Changing an antibody Fv against a DUF1488 family protein

The surface this antibody Fv covers on its target, a DUF1488 family protein from Comamonadaceae, consists mostly of helices and loops and mixes charged, polar and hydrophobic side chains. All structures and outcomes here come from computational prediction, not measurement.

Target sequence: MASLSISNAVAGLDGIEFTGTAGALQQRFVLYRDGLEDLEYQLFETDEALMQAFLRHKLHIAKVAAKALDEGKAGPRMIVLQSLLL

Starting Fv: VH: EVQLVESGGGLVKPGGSLRLSCAASGFTFDFHVFNWVRQAPGKGLEWVGRIFPNAEDPPTDYAAPVKGRFTISRDDSKNTLYLQMNSLKSEDTAVYYCTTMDPDLFTGHYFDYWGQGTLVTVSS VL: QSVLTQPPSVSGAPGQRVTISCTGSSSNVGLKDRVYWYQQLPGTAPKLIIYGGEFRASGVPDRFSASKSGPSASLAITGLQAEDEADYYCQSFSESENNFLVFGTGTKVTVL

Predicted structure:
């Protein structure tokens, strides 16, 4: 399973959009705010709080994103991460 | 099958200390936020504190009645959560639960996981 | 400290509908959109039944529903069954303290 690096993470109303790079492949992803809020048992009232939550889980999110690429989900549309389980 | 199992409860005198453990199996421990929740006999649920994932110095938060006396820690290599309780008082008498949530971001199917609880009795 | 107020008890006959209210009781606590509901059967740990204000957790029958109206949240149980006899807690977050968890006072549901 190729490693995936995360770049260009942007916090917004709906969650975090980011680019995952695995070798030559670049893919946009979105992780919805509600899932992180439920996982952390807290609400994120600012984009910075949401970004800090994203960063606390960054390595795990990269693994989940890499698994989505290994499953052949790469494409021109954003991949929506459905679960943070591996 | 996900499982959380608390242990380490017992009888202790006021001013004493106990360390509770919560052993986890069946899921990836190192990315979860864990909460400790307690329930005094015949009473409702009370949040005690939480610990975030972070390998070196995980952030923690504590409810006011326990801040400065209780410490939550985690050992991801053992899939175990700990609650160190110092300077115990009679009002700390309760069943202590560890709990976490396992969200599925797309399907809307969410599960929580709770241990069975471990009883702490603080009495002279 | 902030508290969410619930009625201490409600009761109904089998097949009936019961509702449980959950309301912020301090001047600096209001309900947020993300209210959780837990069922605690006698002698057991709590179990999540409603998350995110209105969504049923996995495996929860559709006779359980939740809604929010202004500063109050409500859990409804229709088609009341003997197995629904339990304690029920709402849970939300403190607005003044870093979104710390706040549980409701609890409601005992009795099936007559």
């Amino acid at each position: 399973m190729a490693s995936l690096s995360i770049s260009n993470a942007v916090a917004g109303l709906d969650g975090i959009e980011f680019t995952g790079t695995a070798g030559a492949l670049q893919q946009r992803f979105v992780l919805y705010r509600d899932g992180l809020e439920d996982l952390e048992y807290q609400l994120f009232e600012t984009d910075e709080a949401l970004m800090q939550a994203f960063l606390r889980h960054k390595l795990h999110i990269a693994k989940v994103a890499a698994k989505a690429l290994d499953e052949g989900k790469a494409g021109p549309r954003m991949i929506v991460l459905q679960s943070l389980l591996l | 099958e996900v499982q959380l199992v608390e242990s380490g409860g017992g009888l202790v005198k006021p001013g004493g200390s106990l360390r509770l453990s919560c052993a986890a199996s069946g899921f990836t421990f190192d990315f979860h936020v864990f909460n400790w929740v307690r329930q005094a006999p015949g009473k409702g649920l009370e949040w005690v504190g939480r610990i975030f994932p972070n390998a070196e110095d995980p952030p923690t938060d504590y409810a006011a009645p326990v801040k400065g006396r209780f410490t939550i820690s985690r050992d991801d290599s053992k899939n175990t959560l700990y609650l160190q309780m110092n300077s115990l008082k009679s009002e700390d008498t309760a069943v202590y639960y560890c709990t976490t949530m396992d969200p599925d971001l797309f399907t809307g199917h969410y599960f929580d996981y709770w241990g069975q609880g471990t009883l702490v009795t603080v009495s002279s | 400290q902030s508290v969410l107020t619930q009625p201490p008890s409600v009761s109904g006959a089998p097949g009936q509908r019961v509702t449980i209210s959950c309301t912020g009781s301090s001047s600096n606590v209001g309900l947020k959109d993300r209210v959780y509901w837990y069922q605690q059967l006698p002698g057991t740990a709590p179990k999540l039944i409603i998350y995110g204000g209105e969504f049923r957790a996995s495996g929860v029958p559709d006779r359980f529903s939740a809604s929010k109206s202004g500063p109050s949240a409500s859990l409804a149980i229709t088609g009341l069954q003997a197995e629904d006899e339990a304690d029920y807690y709402c849970q939300s977050f403190s607005e003044s303290e870093n979104n710390f968890l706040v549980f409701g006072t609890g409601t005992k549901v009795t099936v007559l």

Numbering is sequential along each chain. Binder residues are marked heavy-chain or light-chain. Each mutant is compared with the baseline, the best design so far, and its changes carry forward only if it improves on that design.

1. Would heavy-chain p.Asp102Asn and p.Tyr110Thr with light-chain p.Tyr36His impair recognition of the target? Result: Yes, recognition is predicted to suffer. The changes remove a negative charge and two tyrosines, but neither this mutant nor the starting Fv can be placed reliably on the target, so contacts cannot explain the decline.

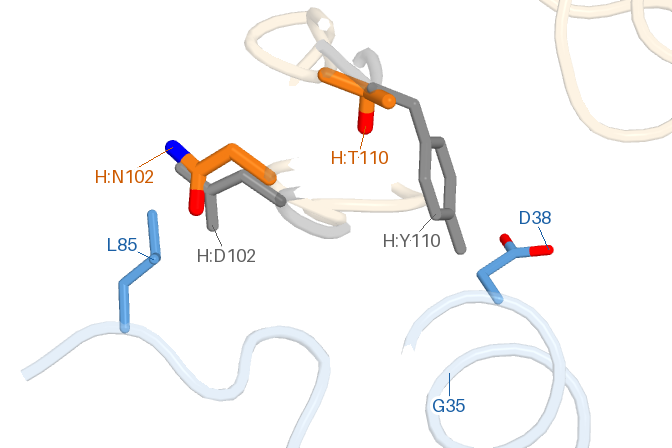
Heavy-chain p.Tyr110Thr and p.Asp102Asn, with old side chains in gray, new ones in orange, and target Gly35, Asp38 and Leu85 in blue. Dashes in these pictures mark polar contacts in a single prediction; the text counts only contacts that most of the models share.

2. How do heavy-chain p.Met101Arg and light-chain p.Phe100Tyr affect binding strength? Result: Predicted strength increases, and this mutant becomes the baseline. A well-defined complex emerges. Heavy-chain Arg101, in CDR-H3, lies against target Tyr41 and hydrogen-bonds to it through its own backbone. Its side chain also donates a hydrogen bond to the backbone of target Asp38, which methionine cannot do. Light-chain Tyr100 makes no consistent contact, but the two changes are not tested separately.

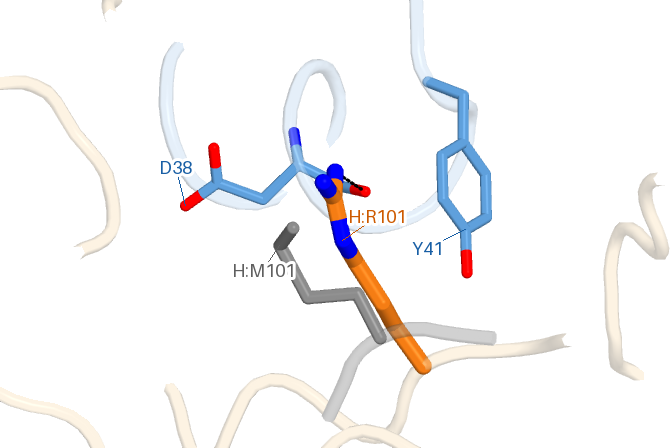
Heavy-chain p.Met101Arg with target Asp38 and Tyr41.

3. Are heavy-chain p.Pro53Tyr and p.Arg101Phe worth making? Result: Probably not; binding is predicted to fall sharply. In the baseline, heavy-chain Pro53 in CDR-H2 rests against target His57. Tyrosine adds bulk there, while phenylalanine cannot supply arginine's hydrogen bond to target Asp38. Either may explain why the complex becomes uncertain.

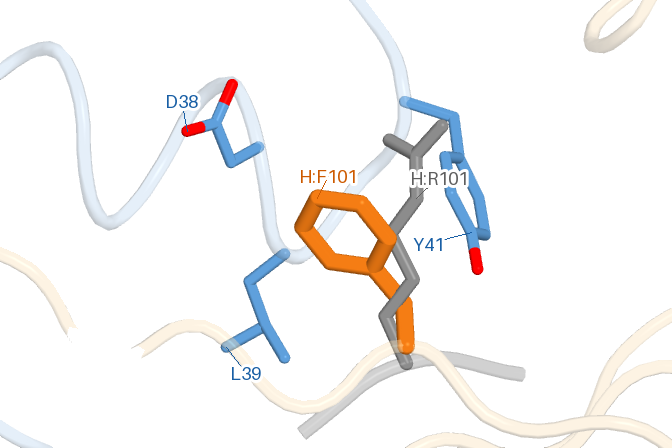
Heavy-chain p.Arg101Phe with target Asp38, Leu39 and Tyr41.

4. Relative to the baseline, is the mutant with heavy-chain p.Pro53Met and light-chain p.Gly30Asn a tighter or looser binder? Result: Looser, as modelled. Methionine still meets target His57, and light-chain residue 30 has no lasting contact either way. However, heavy-chain Phe52 leaves target Arg56, and heavy-chain Thr100 loses its backbone hydrogen bond to target Tyr41. Replacing proline or glycine may reshape a loop.

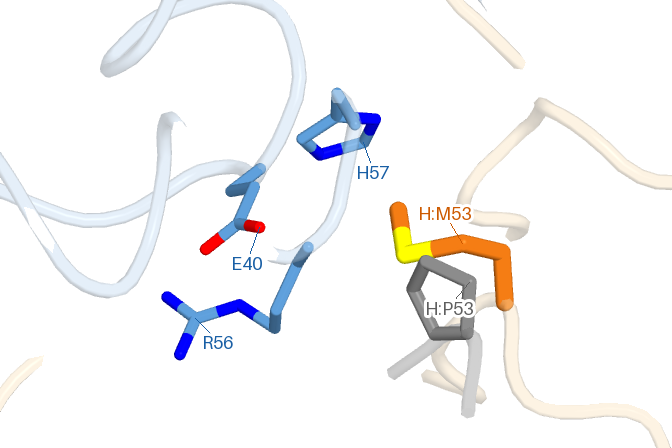
Heavy-chain p.Pro53Met with target Glu40, Arg56 and His57.

5. Tighter or looser binding after heavy-chain p.Arg50Trp and p.Arg101Gln with light-chain p.Gly30Asp? Result: Much looser in the prediction. The baseline arginines hydrogen-bond to the target backbone, heavy-chain Arg50 at Tyr41 and Arg101 at Asp38. The mutant has no dependable placement. Removing both and adding a negative charge probably suits this acidic stretch poorly.

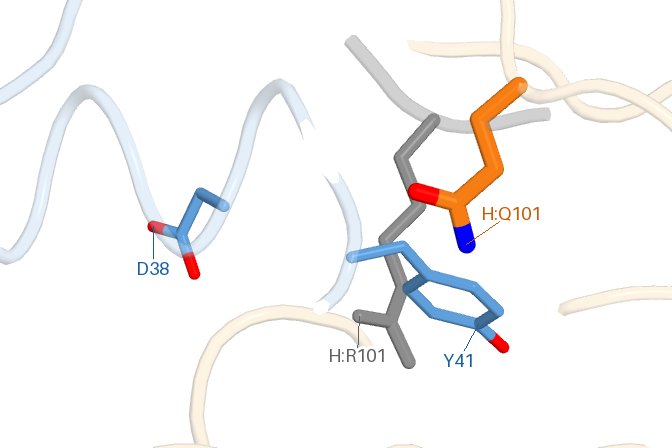
Heavy-chain p.Arg101Gln with target Asp38 and Tyr41.

6. Would heavy-chain p.Val33Phe and p.Arg101Thr impair recognition? Result: Yes, severe impairment is predicted. Heavy-chain Val33, in CDR-H1, fits against target Glu40 and Tyr41, where a phenyl ring may be too large. Threonine also lacks arginine's reach toward target Asp38. No clear complex remains to distinguish these explanations.

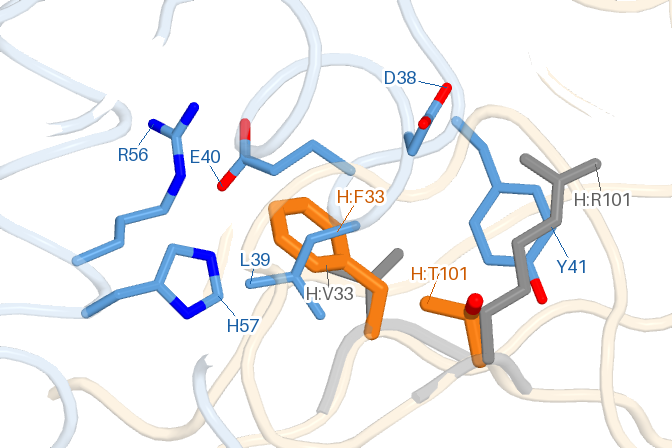
Heavy-chain p.Val33Phe and p.Arg101Thr, overlaid on the baseline pose, with target Asp38, Leu39, Glu40 and Tyr41.

7. What do heavy-chain p.Val33Trp and p.Phe52Asn do to binding strength? Result: Computed strength decreases. In the baseline, the ring of heavy-chain Phe52 touches target Glu40, Gln42 and Arg56. Asparagine offers less surface, while tryptophan may crowd valine's place beside target Tyr41. The mutant's own contacts are uncertain.

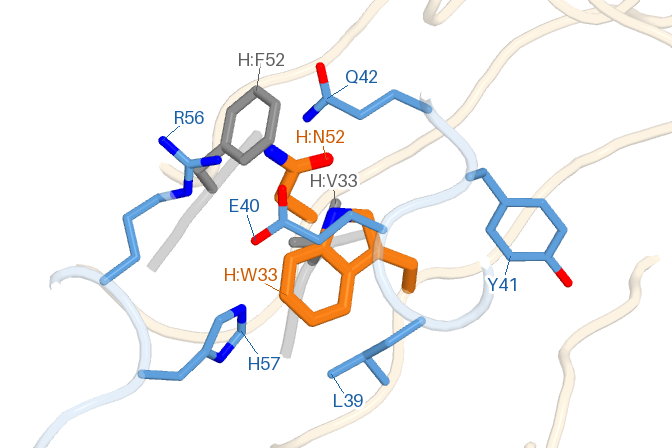
Heavy-chain p.Val33Trp and p.Phe52Asn with target Glu40, Tyr41, Gln42 and Arg56.

8. Is it worth combining heavy-chain p.Pro53Asp and p.Arg101Asp with light-chain p.Phe93Met? Result: Probably not; a large loss of binding is expected. Light-chain Phe93, in CDR-L3, lies across target Tyr41, Gln42 and Leu43. The mutant gives up that ring and has no settled position. Reversing the charge at heavy-chain 101 may also repel target Asp38.

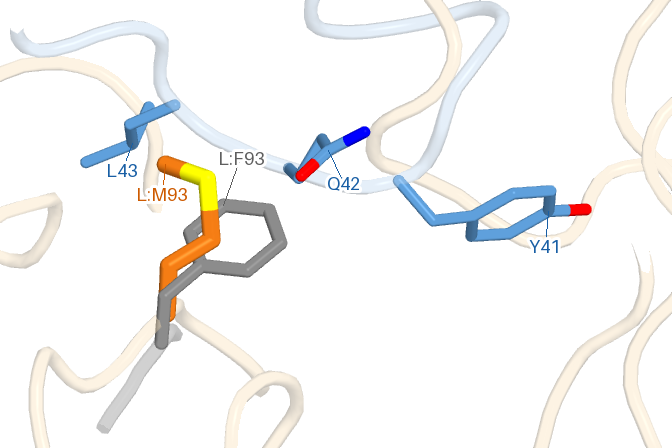
Light-chain p.Phe93Met, overlaid on the baseline pose, with target Tyr41, Gln42 and Leu43.

9. Compared with the baseline, do heavy-chain p.Arg101Ile, p.Leu105Tyr and p.Phe106Ile give tighter or looser binding? Result: Looser, by prediction. Heavy-chain Ile101 touches target Asp38, Leu39 and Tyr41 without arginine's hydrogen bonds. Heavy-chain Tyr105 meets target Asp34 and Gly35, where leucine only grazes the surface, and Ile106 keeps target Gln82 while adding Tyr32. Elsewhere, heavy-chain Val33 loses its contacts and Arg50 moves its hydrogen bond from target Tyr41 to Glu40. The new packing apparently cannot offset the losses around Tyr41.

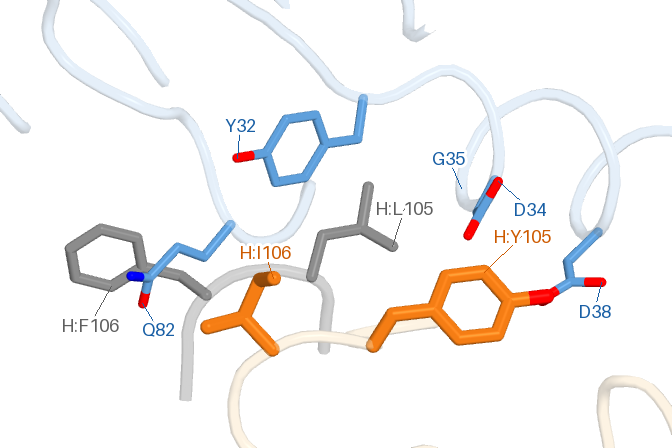
Heavy-chain p.Leu105Tyr and p.Phe106Ile, with the baseline overlaid on the new pose, beside target Tyr32, Asp34, Gly35 and Gln82.

10. Tighter or looser binding after heavy-chain p.Phe31Asn and p.Arg101Gly? Result: Far looser, as computed. Heavy-chain Phe31, in CDR-H1, leans on target His60 and Lys63 in the baseline. Asparagine removes that ring, while glycine removes the side chain facing target Asp38 and Tyr41 and may make CDR-H3 floppier. No reliable arrangement emerges.

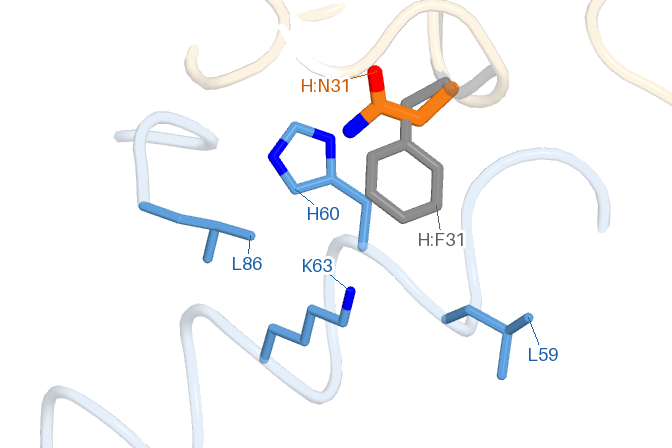
Heavy-chain p.Phe31Asn, overlaid on the baseline pose, with target Leu59, His60, Lys63 and Leu86.

11. Would heavy-chain p.Asn35Ser and light-chain p.Tyr36Leu impair recognition? Result: Yes, predicted recognition drops steeply. Heavy-chain Asn35 sits against target Tyr41, and light-chain Tyr36, in CDR-L1, hydrogen-bonds to target Asp38. Serine is shorter than asparagine, and leucine has no hydroxyl. The complex becomes uncertain despite heavy-chain Arg101, suggesting that this arginine alone is not enough.

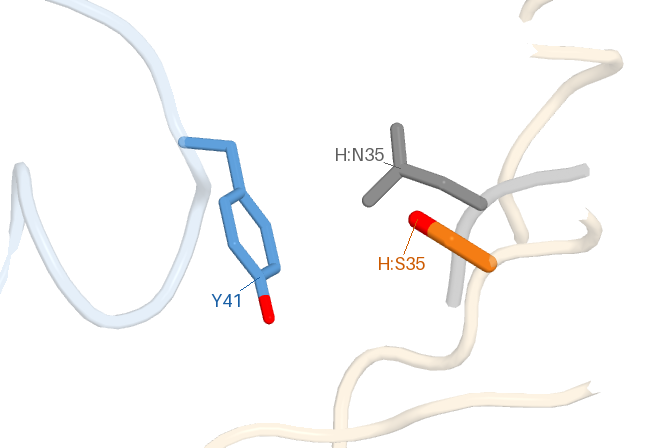
Heavy-chain p.Asn35Ser with target Tyr41.

12. How does binding strength respond to heavy-chain p.Phe52Asn and p.Pro103Asn? Result: Modelled strength decreases greatly. Heavy-chain Pro103 contacts target Asp38 and Leu39 and may stiffen CDR-H3. Exchanging it and the ring beside target Glu40 for small amides plausibly costs packing, though the mutant cannot be positioned well enough to tell.

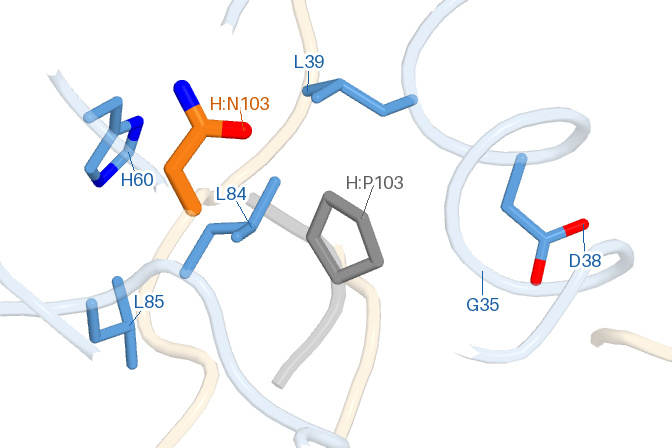
Heavy-chain p.Pro103Asn, overlaid on the baseline pose, with target Gly35, Asp38, Leu39 and His60.

13. Are heavy-chain p.Pro103Ile and p.Leu105Ser worthwhile? Result: Not for binding; little difference is expected. Isoleucine keeps proline's contact with target Leu39, though not Asp38. Serine gives up leucine's faint contacts with target Gly35, Gln82 and Ser83. Heavy-chain Thr100 loses its bond to target Tyr41, and Phe106 leaves target Gln82. Nonpolar contact with Leu39 may matter more than proline itself.

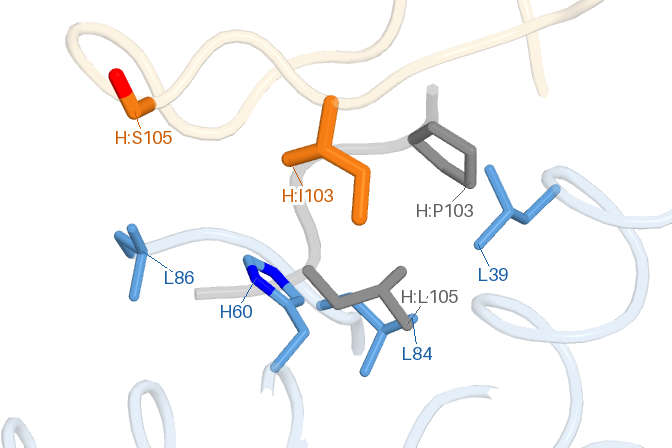
Heavy-chain p.Pro103Ile and p.Leu105Ser, with the baseline overlaid on the new pose, beside target Leu39, His60, Leu84 and Leu86.

14. Against the baseline, is the mutant with heavy-chain p.Pro53Ile, p.Arg101Thr and p.Asp102Ser tighter or looser? Result: Much looser, according to the prediction. The original residues contact target His57, the Asp38 and Tyr41 pair, and Leu85, respectively. The mutant's placement is unresolved. Losing arginine again accompanies a decline, but the other changes may contribute.

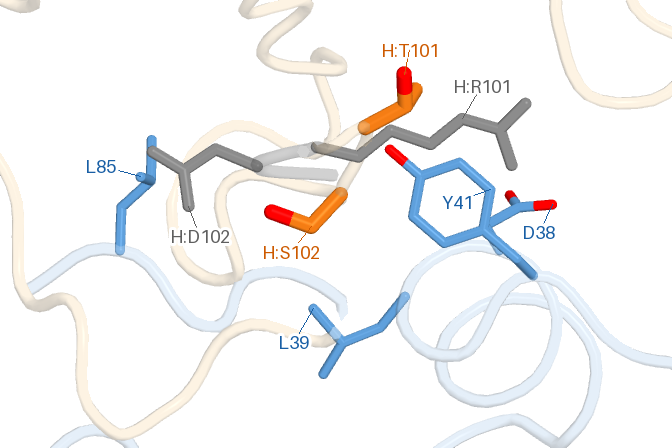
Heavy-chain p.Arg101Thr and p.Asp102Ser, overlaid on the baseline pose, with target Asp38, Leu39, Tyr41 and Leu85.

15. Tighter or looser binding after heavy-chain p.Asn35Tyr and p.Phe106Gly with light-chain p.Phe93Leu? Result: Far looser binding is predicted. Heavy-chain Asn35 and light-chain Phe93 both border target Tyr41, so enlarging one and shrinking the other may spoil the fit. Glycine also removes the ring touching target Gln82. The mutant yields no trustworthy complex.

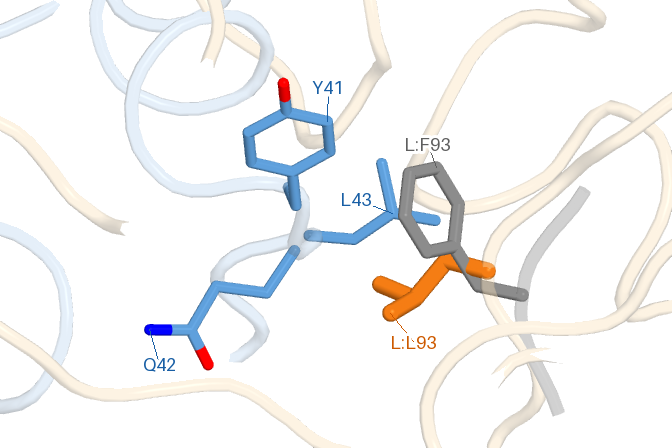
Light-chain p.Phe93Leu, overlaid on the baseline pose, with target Tyr41, Gln42 and Leu43.

16. Would heavy-chain p.Phe106Leu and p.Tyr110Ile with light-chain p.Phe55Asn impair recognition? Result: No, predicted recognition stays about steady. Leucine leaves target Gln82 and just brushes Lys73, isoleucine preserves tyrosine's packing against target Asp38, and light-chain residue 55 has no stable contact either way. A new hydrogen bond from heavy-chain Asn54 to the backbone of target Arg56 may offset contacts lost at target Tyr41 and Gln42.

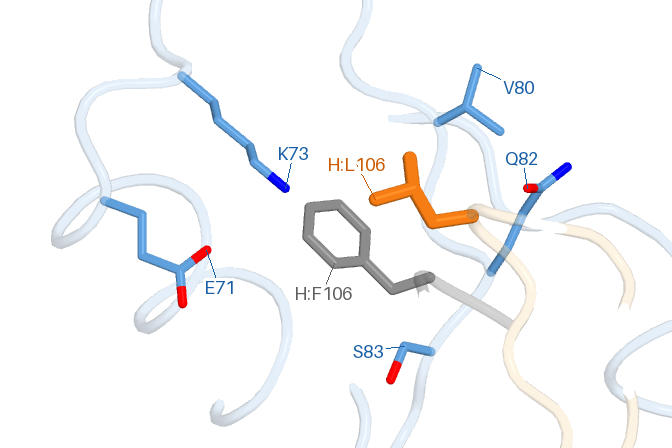
Heavy-chain p.Phe106Leu with target Glu71, Lys73, Val80, Gln82 and Ser83.

17. What is the impact of heavy-chain p.Phe31Tyr, p.Phe52His and p.Phe106Leu on binding strength? Result: Predicted strength increases greatly, and this mutant becomes the baseline. The Fv shifts on the target. Heavy-chain Tyr31 keeps target His60, leaves Lys63 and hydrogen-bonds through its backbone to target His57. Heavy-chain His52 gives up target Gln42 and Arg56 but hydrogen-bonds to Glu40, as a phenyl ring cannot. Heavy-chain Leu106 trades target Gln82 for Lys67, Ala68 and Lys73, whose aliphatic portions can suit leucine. Heavy-chain Tyr110 and light-chain Tyr51 gain target Ser83, while some CDR-H3 contacts with target Asp38, Tyr41 and Leu85 disappear. The same leucine appears in mutant 16 without a gain, so the benefit may depend on the combination.

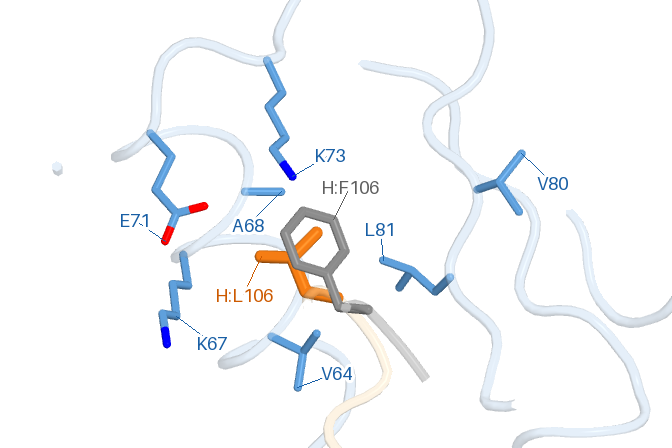
Heavy-chain p.Phe106Leu with target Val64, Lys67, Ala68, Glu71 and Lys73.

18. Is heavy-chain p.Gly108Leu with light-chain p.Asn98Thr and p.Asn99Gln worth making? Result: Probably not; binding is predicted to fall sharply. Light-chain Asn98, in CDR-L3, pairs backbone to backbone with target Leu43 and hydrogen-bonds to Glu45, whereas threonine holds neither. Light-chain Gln99 moves from target Gln42 to bond with the Leu43 backbone, and heavy-chain Leu108 presses on target Leu85, which glycine only skims. These gains apparently fail to compensate.

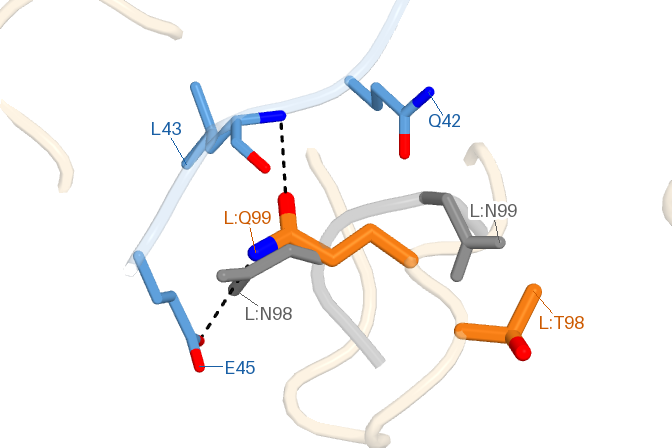
Light-chain p.Asn98Thr and p.Asn99Gln, with the baseline overlaid on the new pose, beside target Gln42, Leu43 and Glu45.

The best design overall is mutant 17, predicted to bind far better than the start and with a confidently modelled interface. It carries heavy-chain p.Phe31Tyr, p.Phe52His, p.Met101Arg and p.Phe106Leu, plus light-chain p.Phe100Tyr.

Final Fv: VH: EVQLVESGGGLVKPGGSLRLSCAASGFTFDYHVFNWVRQAPGKGLEWVGRIHPNAEDPPTDYAAPVKGRFTISRDDSKNTLYLQMNSLKSEDTAVYYCTTRDPDLLTGHYFDYWGQGTLVTVSS VL: QSVLTQPPSVSGAPGQRVTISCTGSSSNVGLKDRVYWYQQLPGTAPKLIIYGGEFRASGVPDRFSASKSGPSASLAITGLQAEDEADYYCQSFSESENNYLVFGTGTKVTVL

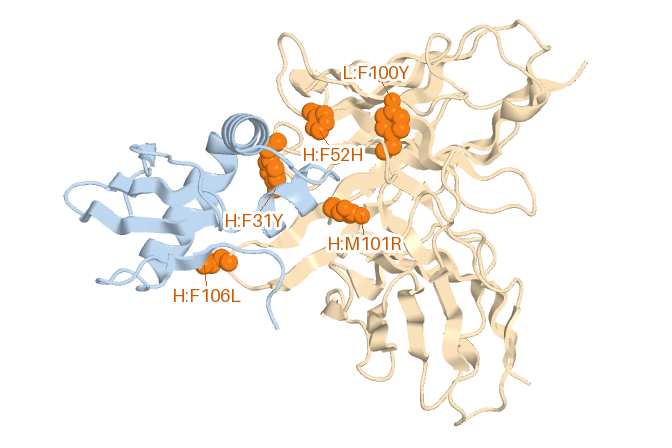
The whole final complex, with the target pale blue, the binder pale orange and side chains that differ from the start as orange spheres.

The predictions favor a binder that closely surrounds target Tyr41, using compact heavy-chain Val33 and Asn35, aromatic light-chain Phe93, and the long, hydrogen-bonding heavy-chain Arg50 and Arg101. They also favor polar partners for the nearby acids. In the final model, heavy-chain Tyr110 and light-chain Tyr36 bond to target Asp38, heavy-chain His52 to target Glu40, and light-chain Asn98 to target Glu45, while light-chain Arg34 forms salt bridges with target Glu37 and Asp38. Around this core, the favored heavy chain has an aromatic residue at 31 against target His60, proline at 53 against target His57, a nonpolar residue at 103 against target Leu39, and leucine at 106 beside target Ala68.

Because every mutant combines changes, preferences at single positions remain inferences. Heavy-chain 103, 105 and 110 tolerate some substitution in the earlier pose. The predictions disfavor replacing heavy-chain Arg101 or Pro53, putting large rings at heavy-chain 33 or 35, shrinking heavy-chain 52 to asparagine, and giving up light-chain Tyr36, Phe93 or Asn98.